# A nanobody against Aliicoccus persicus thioredoxin

We begin with a 117-residue nanobody that has no reliably modelled way of sitting on its target, thioredoxin from Aliicoccus persicus. Every structure and binding outcome you will hear about is a computed estimate, and none has been measured.

Here is the target: MRNELSTTEVSSIIQSKSRVIIFGFAPICMTCEISHRMLKIVQETLKFKFYSIDLNYHQEWVQQEQLMSVPVLLLIEDGKIIDRIYAFRDVSYLFEKLENFTVDEQN

And here is the starting design: QVQLVESGGGLVQAGGSLRLSCAASGITSTPDTMAWYRQDPGKQRALVARIYIDGRTVYDDSVKGRFTISRDNAKNTVHLQMNSLKPEDTAVYYCNAEVGVGLDDYWGQGTQVTVSS

This is the structural model for those sequences.
Amino acid sequence: MRNELSTTEVSSIIQSKSRVIIFGFAPICMTCEISHRMLKIVQETLKFKFYSIDLNYHQEWVQQEQLMSVPVLLLIEDGKIIDRIYAFRDVSYLFEKLENFTVDEQN
Amino acid sequence: QVQLVESGGGLVQAGGSLRLSCAASGITSTPDTMAWYRQDPGKQRALVARIYIDGRTVYDDSVKGRFTISRDNAKNTVHLQMNSLKPEDTAVYYCNAEVGVGLDDYWGQGTQVTVSS
Repeated sequence: MRNELSTTEVSSIIQSKSRVIIFGFAPICMTCEISHRMLKIVQETLKFKFYSIDLNYHQEWVQQEQLMSVPVLLLIEDGKIIDRIYAFRDVSYLFEKLENFTVDEQN
Repeated sequence: QVQLVESGGGLVQAGGSLRLSCAASGITSTPDTMAWYRQDPGKQRALVARIYIDGRTVYDDSVKGRFTISRDNAKNTVHLQMNSLKPEDTAVYYCNAEVGVGLDDYWGQGTQVTVSS
């Protein structure tokens, strides 16, 4: 199993990719587990990868980016967080949010 | 096997133009983004220009108005038209393709651009 991403690795990914999806969690968190399962269901239909980060190991970054609670889904574009989703609600809601973020229409 | 191949680099006098091209082969789906990065010796690669599948573009401030990125989605190719070249544009330029959000990137081997005064 792959080790948790370091702060340097997170920063590098955010700066080097056009769009990044980060699921922020903490251990022993039932809502995080439920939200993660919803995210995996959406992933089966939409083609994307997300990173799971235990925010306890990134406290300085959490303060800098004003991440308020877990779980949080971060939508990052061109090096900037453009959406912070704290209320995962249901699979249909997540699907719509992630479809809008991950799928571009060809011109 | 995915392969990105750059072409169009070379030596040019300041004020001149070059057109970089990159063809992606072995990719089974149209990339979400294609981009050009540059690398100076001892530094990390830096974004020069990016173009999304829907045609949106992002440019580094130093090249806005001089460089134009374009792509042909059917051929999985990307181009960088480099006008009004300056000596500081001298670098190795790399082609990049992102197939899906968060999925692995593909990179070319790089092409040298040298701008003499």

Residues are numbered sequentially along each chain, not by an antibody scheme. Every change is to the binder, and each variant is made from the running best and compared with it.

## CDR1 and the target's Arg19

After p.Asp32Ser, the binder is predicted to show a large gain in affinity over the starting design. A credible pose appears, with this CDR1 serine just brushing the target's Arg19 and Asp104. So light a touch suggests that the benefit lies in removing a negative charge near that aspartate. We carry Ser32 forward in the running best.

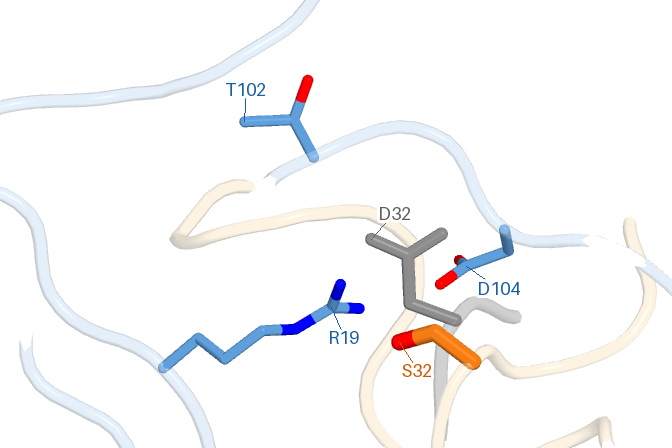
The p.Asp32Ser change near target Arg19, Thr102 and Asp104, with the old side chain gray, the new one orange and target residues blue. Each close-up shows one of several predicted models, with close polar atoms joined by dashes; the text goes by what most predictions agree on, which may be fewer bonds.

## Around the target's Ser18 and Lys17

The way I read the prediction, p.Glu98Ile is a large loss for binding. The CDR3 glutamate lies against target Lys17 and Ser18, hydrogen bonding to both the side chain and backbone of that serine. Isoleucine can make neither bond, which may be why the variant has no dependable pose.

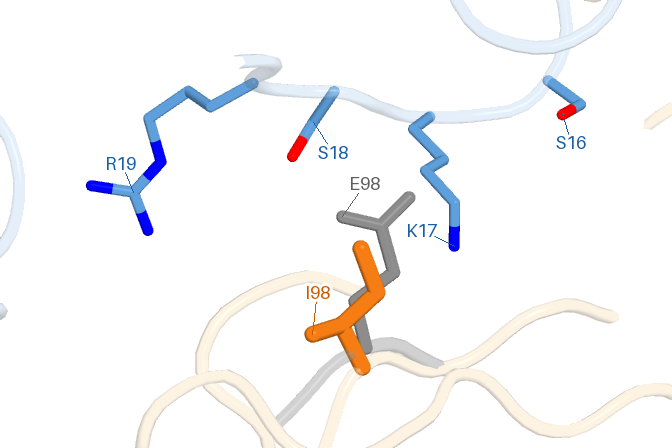
The p.Glu98Ile variant laid onto the earlier pose, beside target Ser16, Lys17, Ser18 and Arg19.

Now look at p.Tyr52Ala, where the predicted call is sharply reduced binding. This CDR2 tyrosine rests on target Ser18 and Asp78 and hydrogen bonds to the aspartate. With alanine the pose becomes uncertain, presumably because a methyl group has neither the reach nor the polar tip.

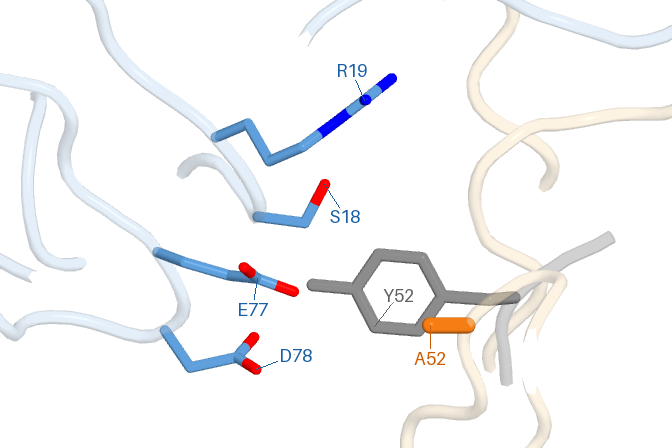
The p.Tyr52Ala change with target Ser18, Arg19, Glu77 and Asp78.

Carrying p.Arg50Tyr, the nanobody is expected to be a much weaker binder than the running best. Arg50, also in CDR2, leans on target Ser18 and forms a salt bridge with Asp78. Tyrosine offers bulk without the positive charge, and no convincing pose remains. I infer that the charge pairing matters.

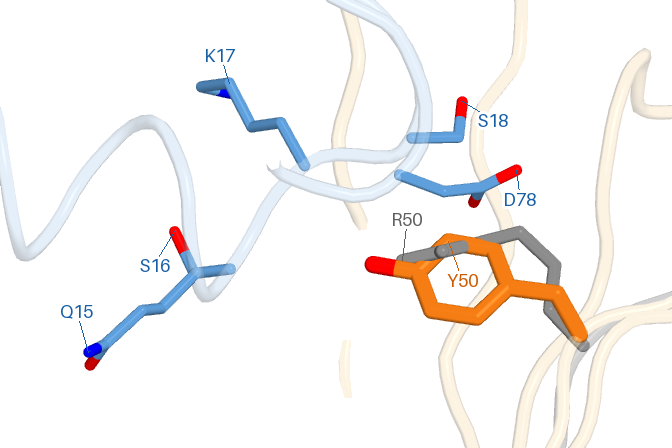
The p.Arg50Tyr variant laid onto the earlier pose, near target Gln15 through Ser18 and Asp78.

For p.Asp105Gln, the predicted affinity is essentially unaltered. This CDR3 position trades a salt bridge with target Lys17 for a hydrogen bond to the backbone of Ser16. Elsewhere, binder Val101 loses its contacts with Arg19, Ile21 and Lys49 but picks up Phe48. Binder Leu103 meets Arg19, and Ser32 hydrogen bonds to target Asp104. The exchanges seem to balance, and we keep Asp105.

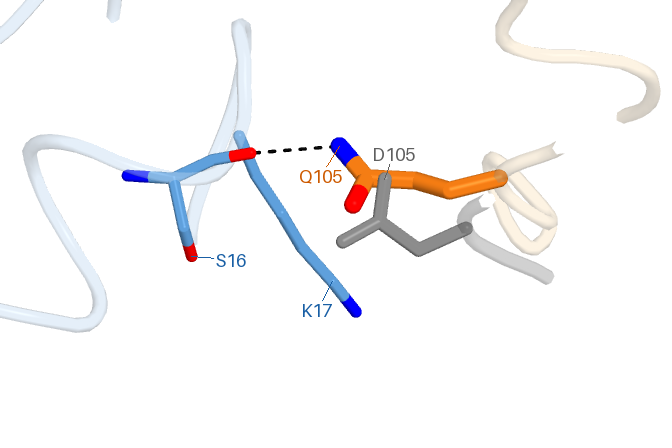
The p.Asp105Gln change beside target Ser16 and Lys17.

## CDR2 and the target's C-terminal tail

When p.Ile53Arg is introduced into the running best, modelled binding is weakened. Isoleucine rests against target Gln106, while arginine contacts both Gln106 and Asp104, though without a salt bridge. Binder Ser32 and Tyr52 gain contacts too, but binder Arg56 now sits close to target Arg19. That repulsion may outweigh the additions.

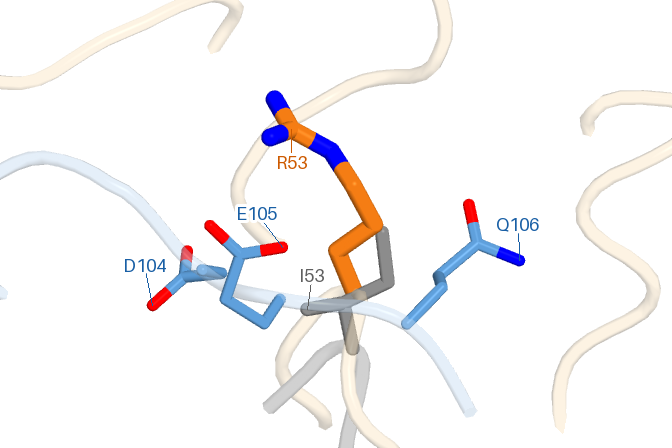
The p.Ile53Arg change with target Asp104, Glu105 and Gln106.

After p.Gly55Asp, the binder is expected to lose affinity relative to the running best. Neither residue holds a steady contact with the target, although the binder's framework Tyr37 stops packing against Ser16. The local contacts don't explain the result; perhaps CDR2 needs glycine's backbone freedom.

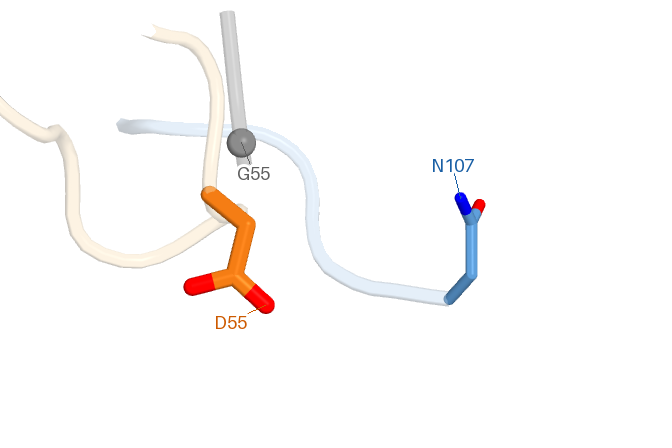
The p.Gly55Asp change near target Asn107.

## The tip of CDR3 and the target's Ile21

As I see the model, p.Val101Ile is a major loss for binding. Valine nestles against target Arg19, Ile21 and Thr102, and its backbone hydrogen bonds to that of Lys49. Isoleucine keeps only Arg19 and Thr102. One extra carbon apparently stops the loop from seating properly.

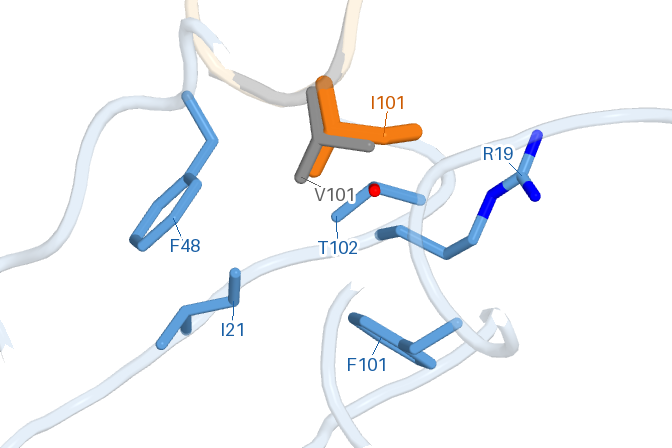
The p.Val101Ile change among target Arg19, Ile21, Phe48, Phe101 and Thr102.

Take its neighbour, with p.Gly102Ile: the prediction is greatly reduced binding. Glycine only grazes target Arg19 and Lys49. Isoleucine does press against Arg19, but binder Val101 loses Arg19, Ile21 and its backbone bond to Lys49. The added bulk seems to dislodge the residue next door.

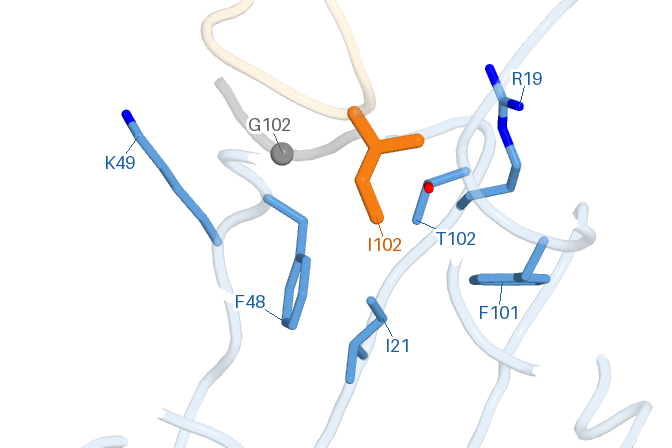
The p.Gly102Ile change with target Arg19, Ile21, Phe48 and Lys49 among the residues drawn.

With p.Val101Ala, we probably have a weaker binder than the running best, by the computed estimate. Of valine's partners, alanine retains only target Thr102, and a new contact between binder Gln44 and target Ser12 doesn't compensate. If isoleucine is too large here, alanine looks too small.

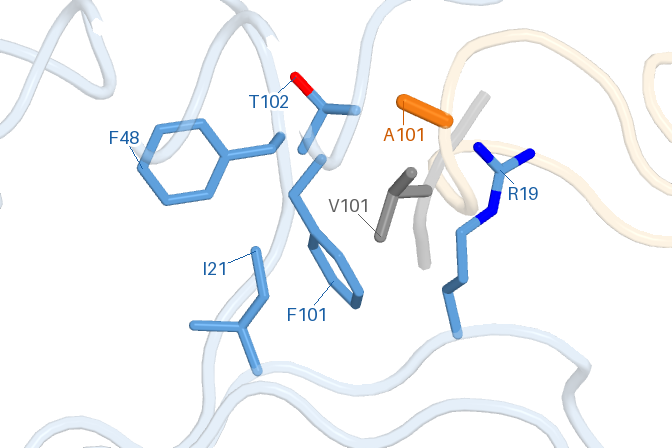
The p.Val101Ala change among target Arg19, Ile21, Phe48, Phe101 and Thr102.

## CDR2 and the target's acidic residues

For p.Tyr52Arg, the predicted affinity is improved. The tyrosine's contacts with target Ser18 and Asp78 give way to salt bridges with Glu77 and Asp104. The arginine also lies against target Arg19, but the two acidic partners appear to outweigh that like charge. Recall the alanine: this position seems to need length and a polar end. Arg52 joins the running best.

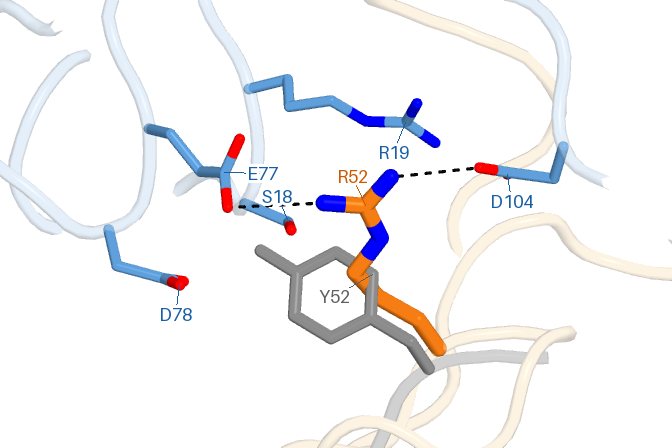
The p.Tyr52Arg change with target Ser18, Arg19, Glu77, Asp78 and Asp104.

When p.Ile53Arg and p.Val58Tyr enter the running best together, predicted binding is severely weakened. In CDR2, position 53 keeps target Asp104 but loses Gln106, while Tyr58 gives up valine's contact with Asp78. Binder Asp54 comes to rest on target Asp104 and loses its backbone hydrogen bond to Asn107. Binder Thr33 and Glu98 also stop packing on Ser18 and Lys17, respectively. Arg53 has fared poorly before, but we can't divide the blame here.

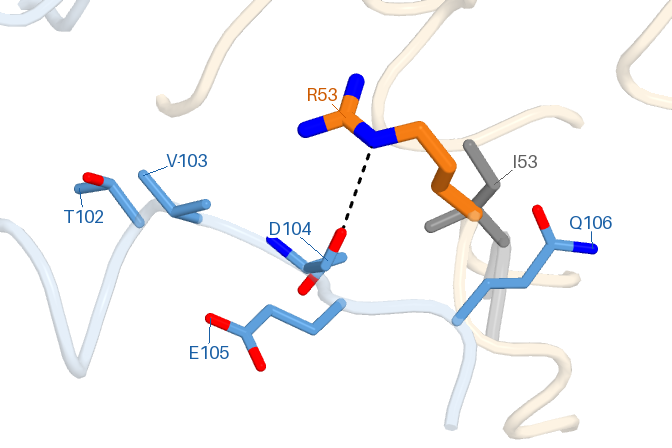
The p.Ile53Arg change beside target Thr102 through Gln106.

## CDR2 and CDR3 along the target's strands and loops

After p.Arg52Ala and p.Leu103Ile, the binder is expected to show a steep loss in affinity relative to the running best. No trustworthy pose survives. Alanine cannot form Arg52's two salt bridges, and isoleucine's earlier branching might disturb the way Leu103, in CDR3, lies on target Lys47 and Phe48. Since Ala52 alone has already unsettled the pose, we learn little about Ile103.

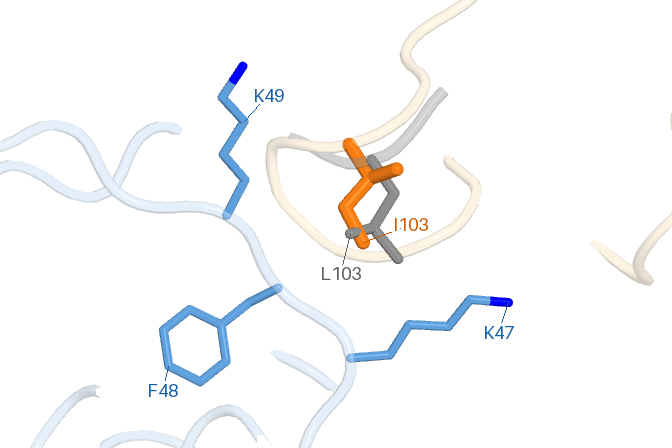
The p.Leu103Ile change beside target Lys47, Phe48 and Lys49.

My reading of p.Val101Ala, now alongside Arg52, is a large predicted loss for binding. Alanine holds on to target Arg19 and Thr102, but Ile21 and the backbone bond to Lys49 go again. Binder Asp54 also loses its bond to Asn107. Both alanine variants suggest that valine's size helps seat this loop.

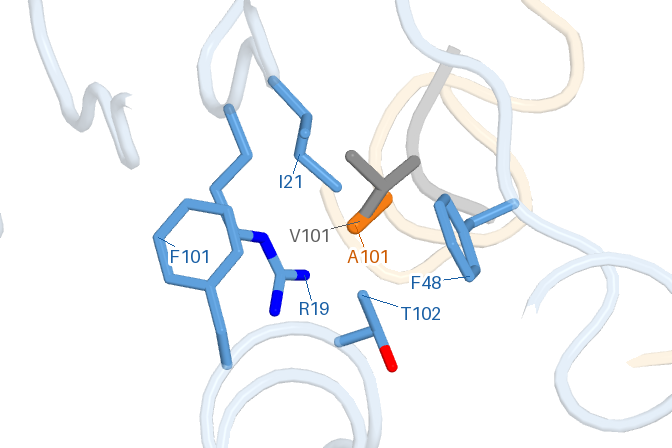
The p.Val101Ala change in the Arg52 design, with target Arg19, Ile21, Phe48, Phe101 and Thr102.

Consider p.Asp54Gly together with p.Asp104Glu, which the prediction says enhances binding. The binder's Asp54, in CDR2, makes a backbone hydrogen bond to target Asn107 but sits near the like charge of target Asp104. Glycine gives up both and merely skims Glu105. The binder's own position 104, in CDR3, has no steady target contact before or after. Relief of repulsion is plausible, but neither change is tested alone. Both go into the running best.

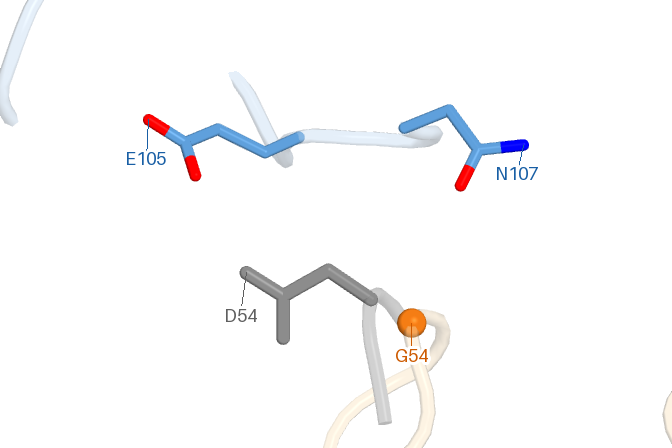
The p.Asp54Gly change near target Glu105 and Asn107.

Carrying p.Val101Thr, the design is expected to bind more weakly than the running best. Threonine has nearly valine's shape and keeps all its contacts. Elsewhere, binder Glu98 gains a hydrogen bond to target Ser18, while Arg52 loses its salt bridge with target Asp104. That loss may contribute, as may the cost of placing a hydroxyl against nonpolar Ile21.

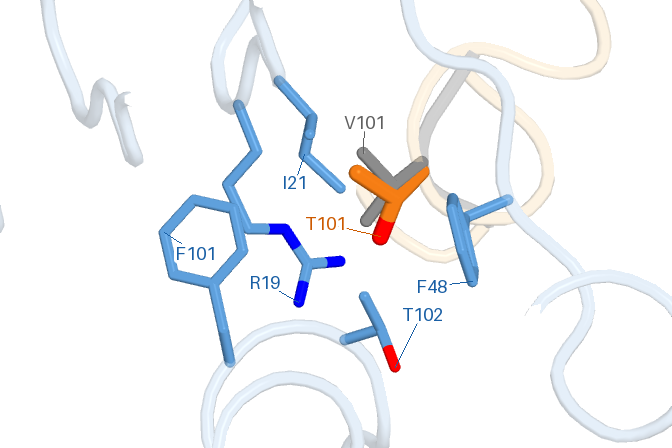
The p.Val101Thr change among target Arg19, Ile21, Phe48, Phe101 and Thr102.

For p.Asp105Asn, the computed affinity is badly compromised. The salt bridge to target Lys17 becomes a glancing touch on Ser16 and Lys17. Binder Ser32 and Glu98 gain hydrogen bonds, but packing is lost between Thr33 and target Ser18, Glu98 and Lys17, and Val101 and Arg19. Glutamine is tolerated here in the earlier design, so charge may not be the whole story. Perhaps its longer side chain reaches a replacement bond that asparagine cannot.

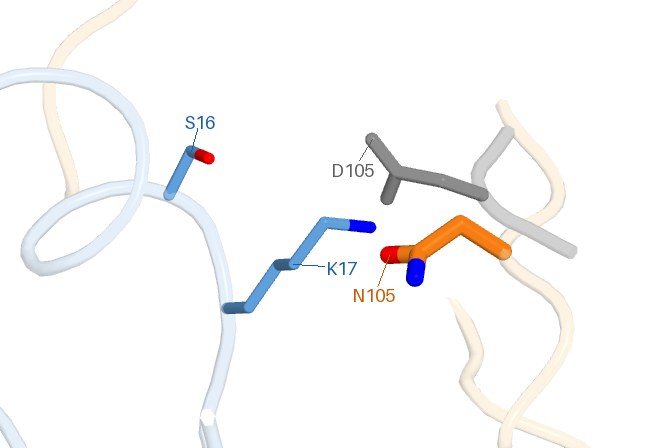
The p.Asp105Asn change beside target Ser16 and Lys17.

## The whole interface

The best design overall carries p.Asp32Ser, p.Tyr52Arg, p.Asp54Gly and p.Asp104Glu. It has a confidently modelled interface and is predicted to bind far better than the start.

Here is its sequence: QVQLVESGGGLVQAGGSLRLSCAASGITSTPSTMAWYRQDPGKQRALVARIRIGGRTVYDDSVKGRFTISRDNAKNTVHLQMNSLKPEDTAVYYCNAEVGVGLEDYWGQGTQVTVSS

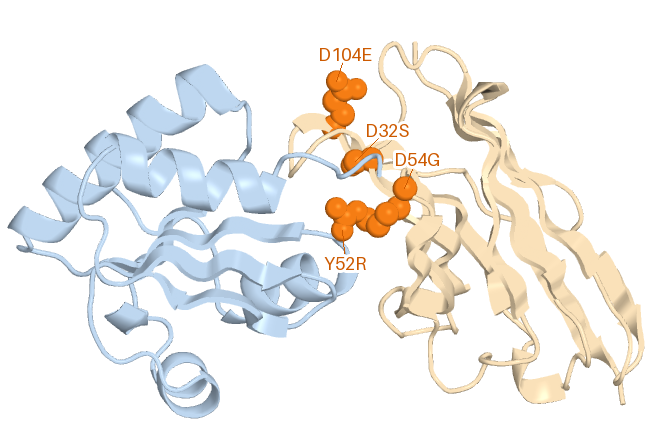
The final complex, with the target pale blue, the binder pale orange and the side chains that differ from the start as orange spheres.

So what does this target want? The predictions favor positive charge from CDR2 facing its acidic residues: Arg50 with Asp78, Arg52 with Glu77 and Asp104, and Arg56 with Glu77. Along the target's Ser16 to Ser18, they favor polar partners. Binder Glu98 bonds to Ser18 and Asp105 pairs with Lys17, supported by Thr33 and framework Tyr37, which are never varied.

At the tip of CDR3, they favor a nonpolar side chain of just valine's size at 101, touching target Ile21 while its backbone bonds to Lys49. Beside it, Gly102 leaves room and Leu103 covers target Lys47 and Phe48. Near the target's acidic tail, they favor small, uncharged residues at binder position 32 and, less certainly, 54, with isoleucine kept at 53.

They argue against stripping the polar reach from binder positions 52 or 98, or the charge from 50. They also disfavor arginine at 53, aspartate at 55, asparagine at 105, bulk at 102, and a larger, smaller or more polar replacement for Val101.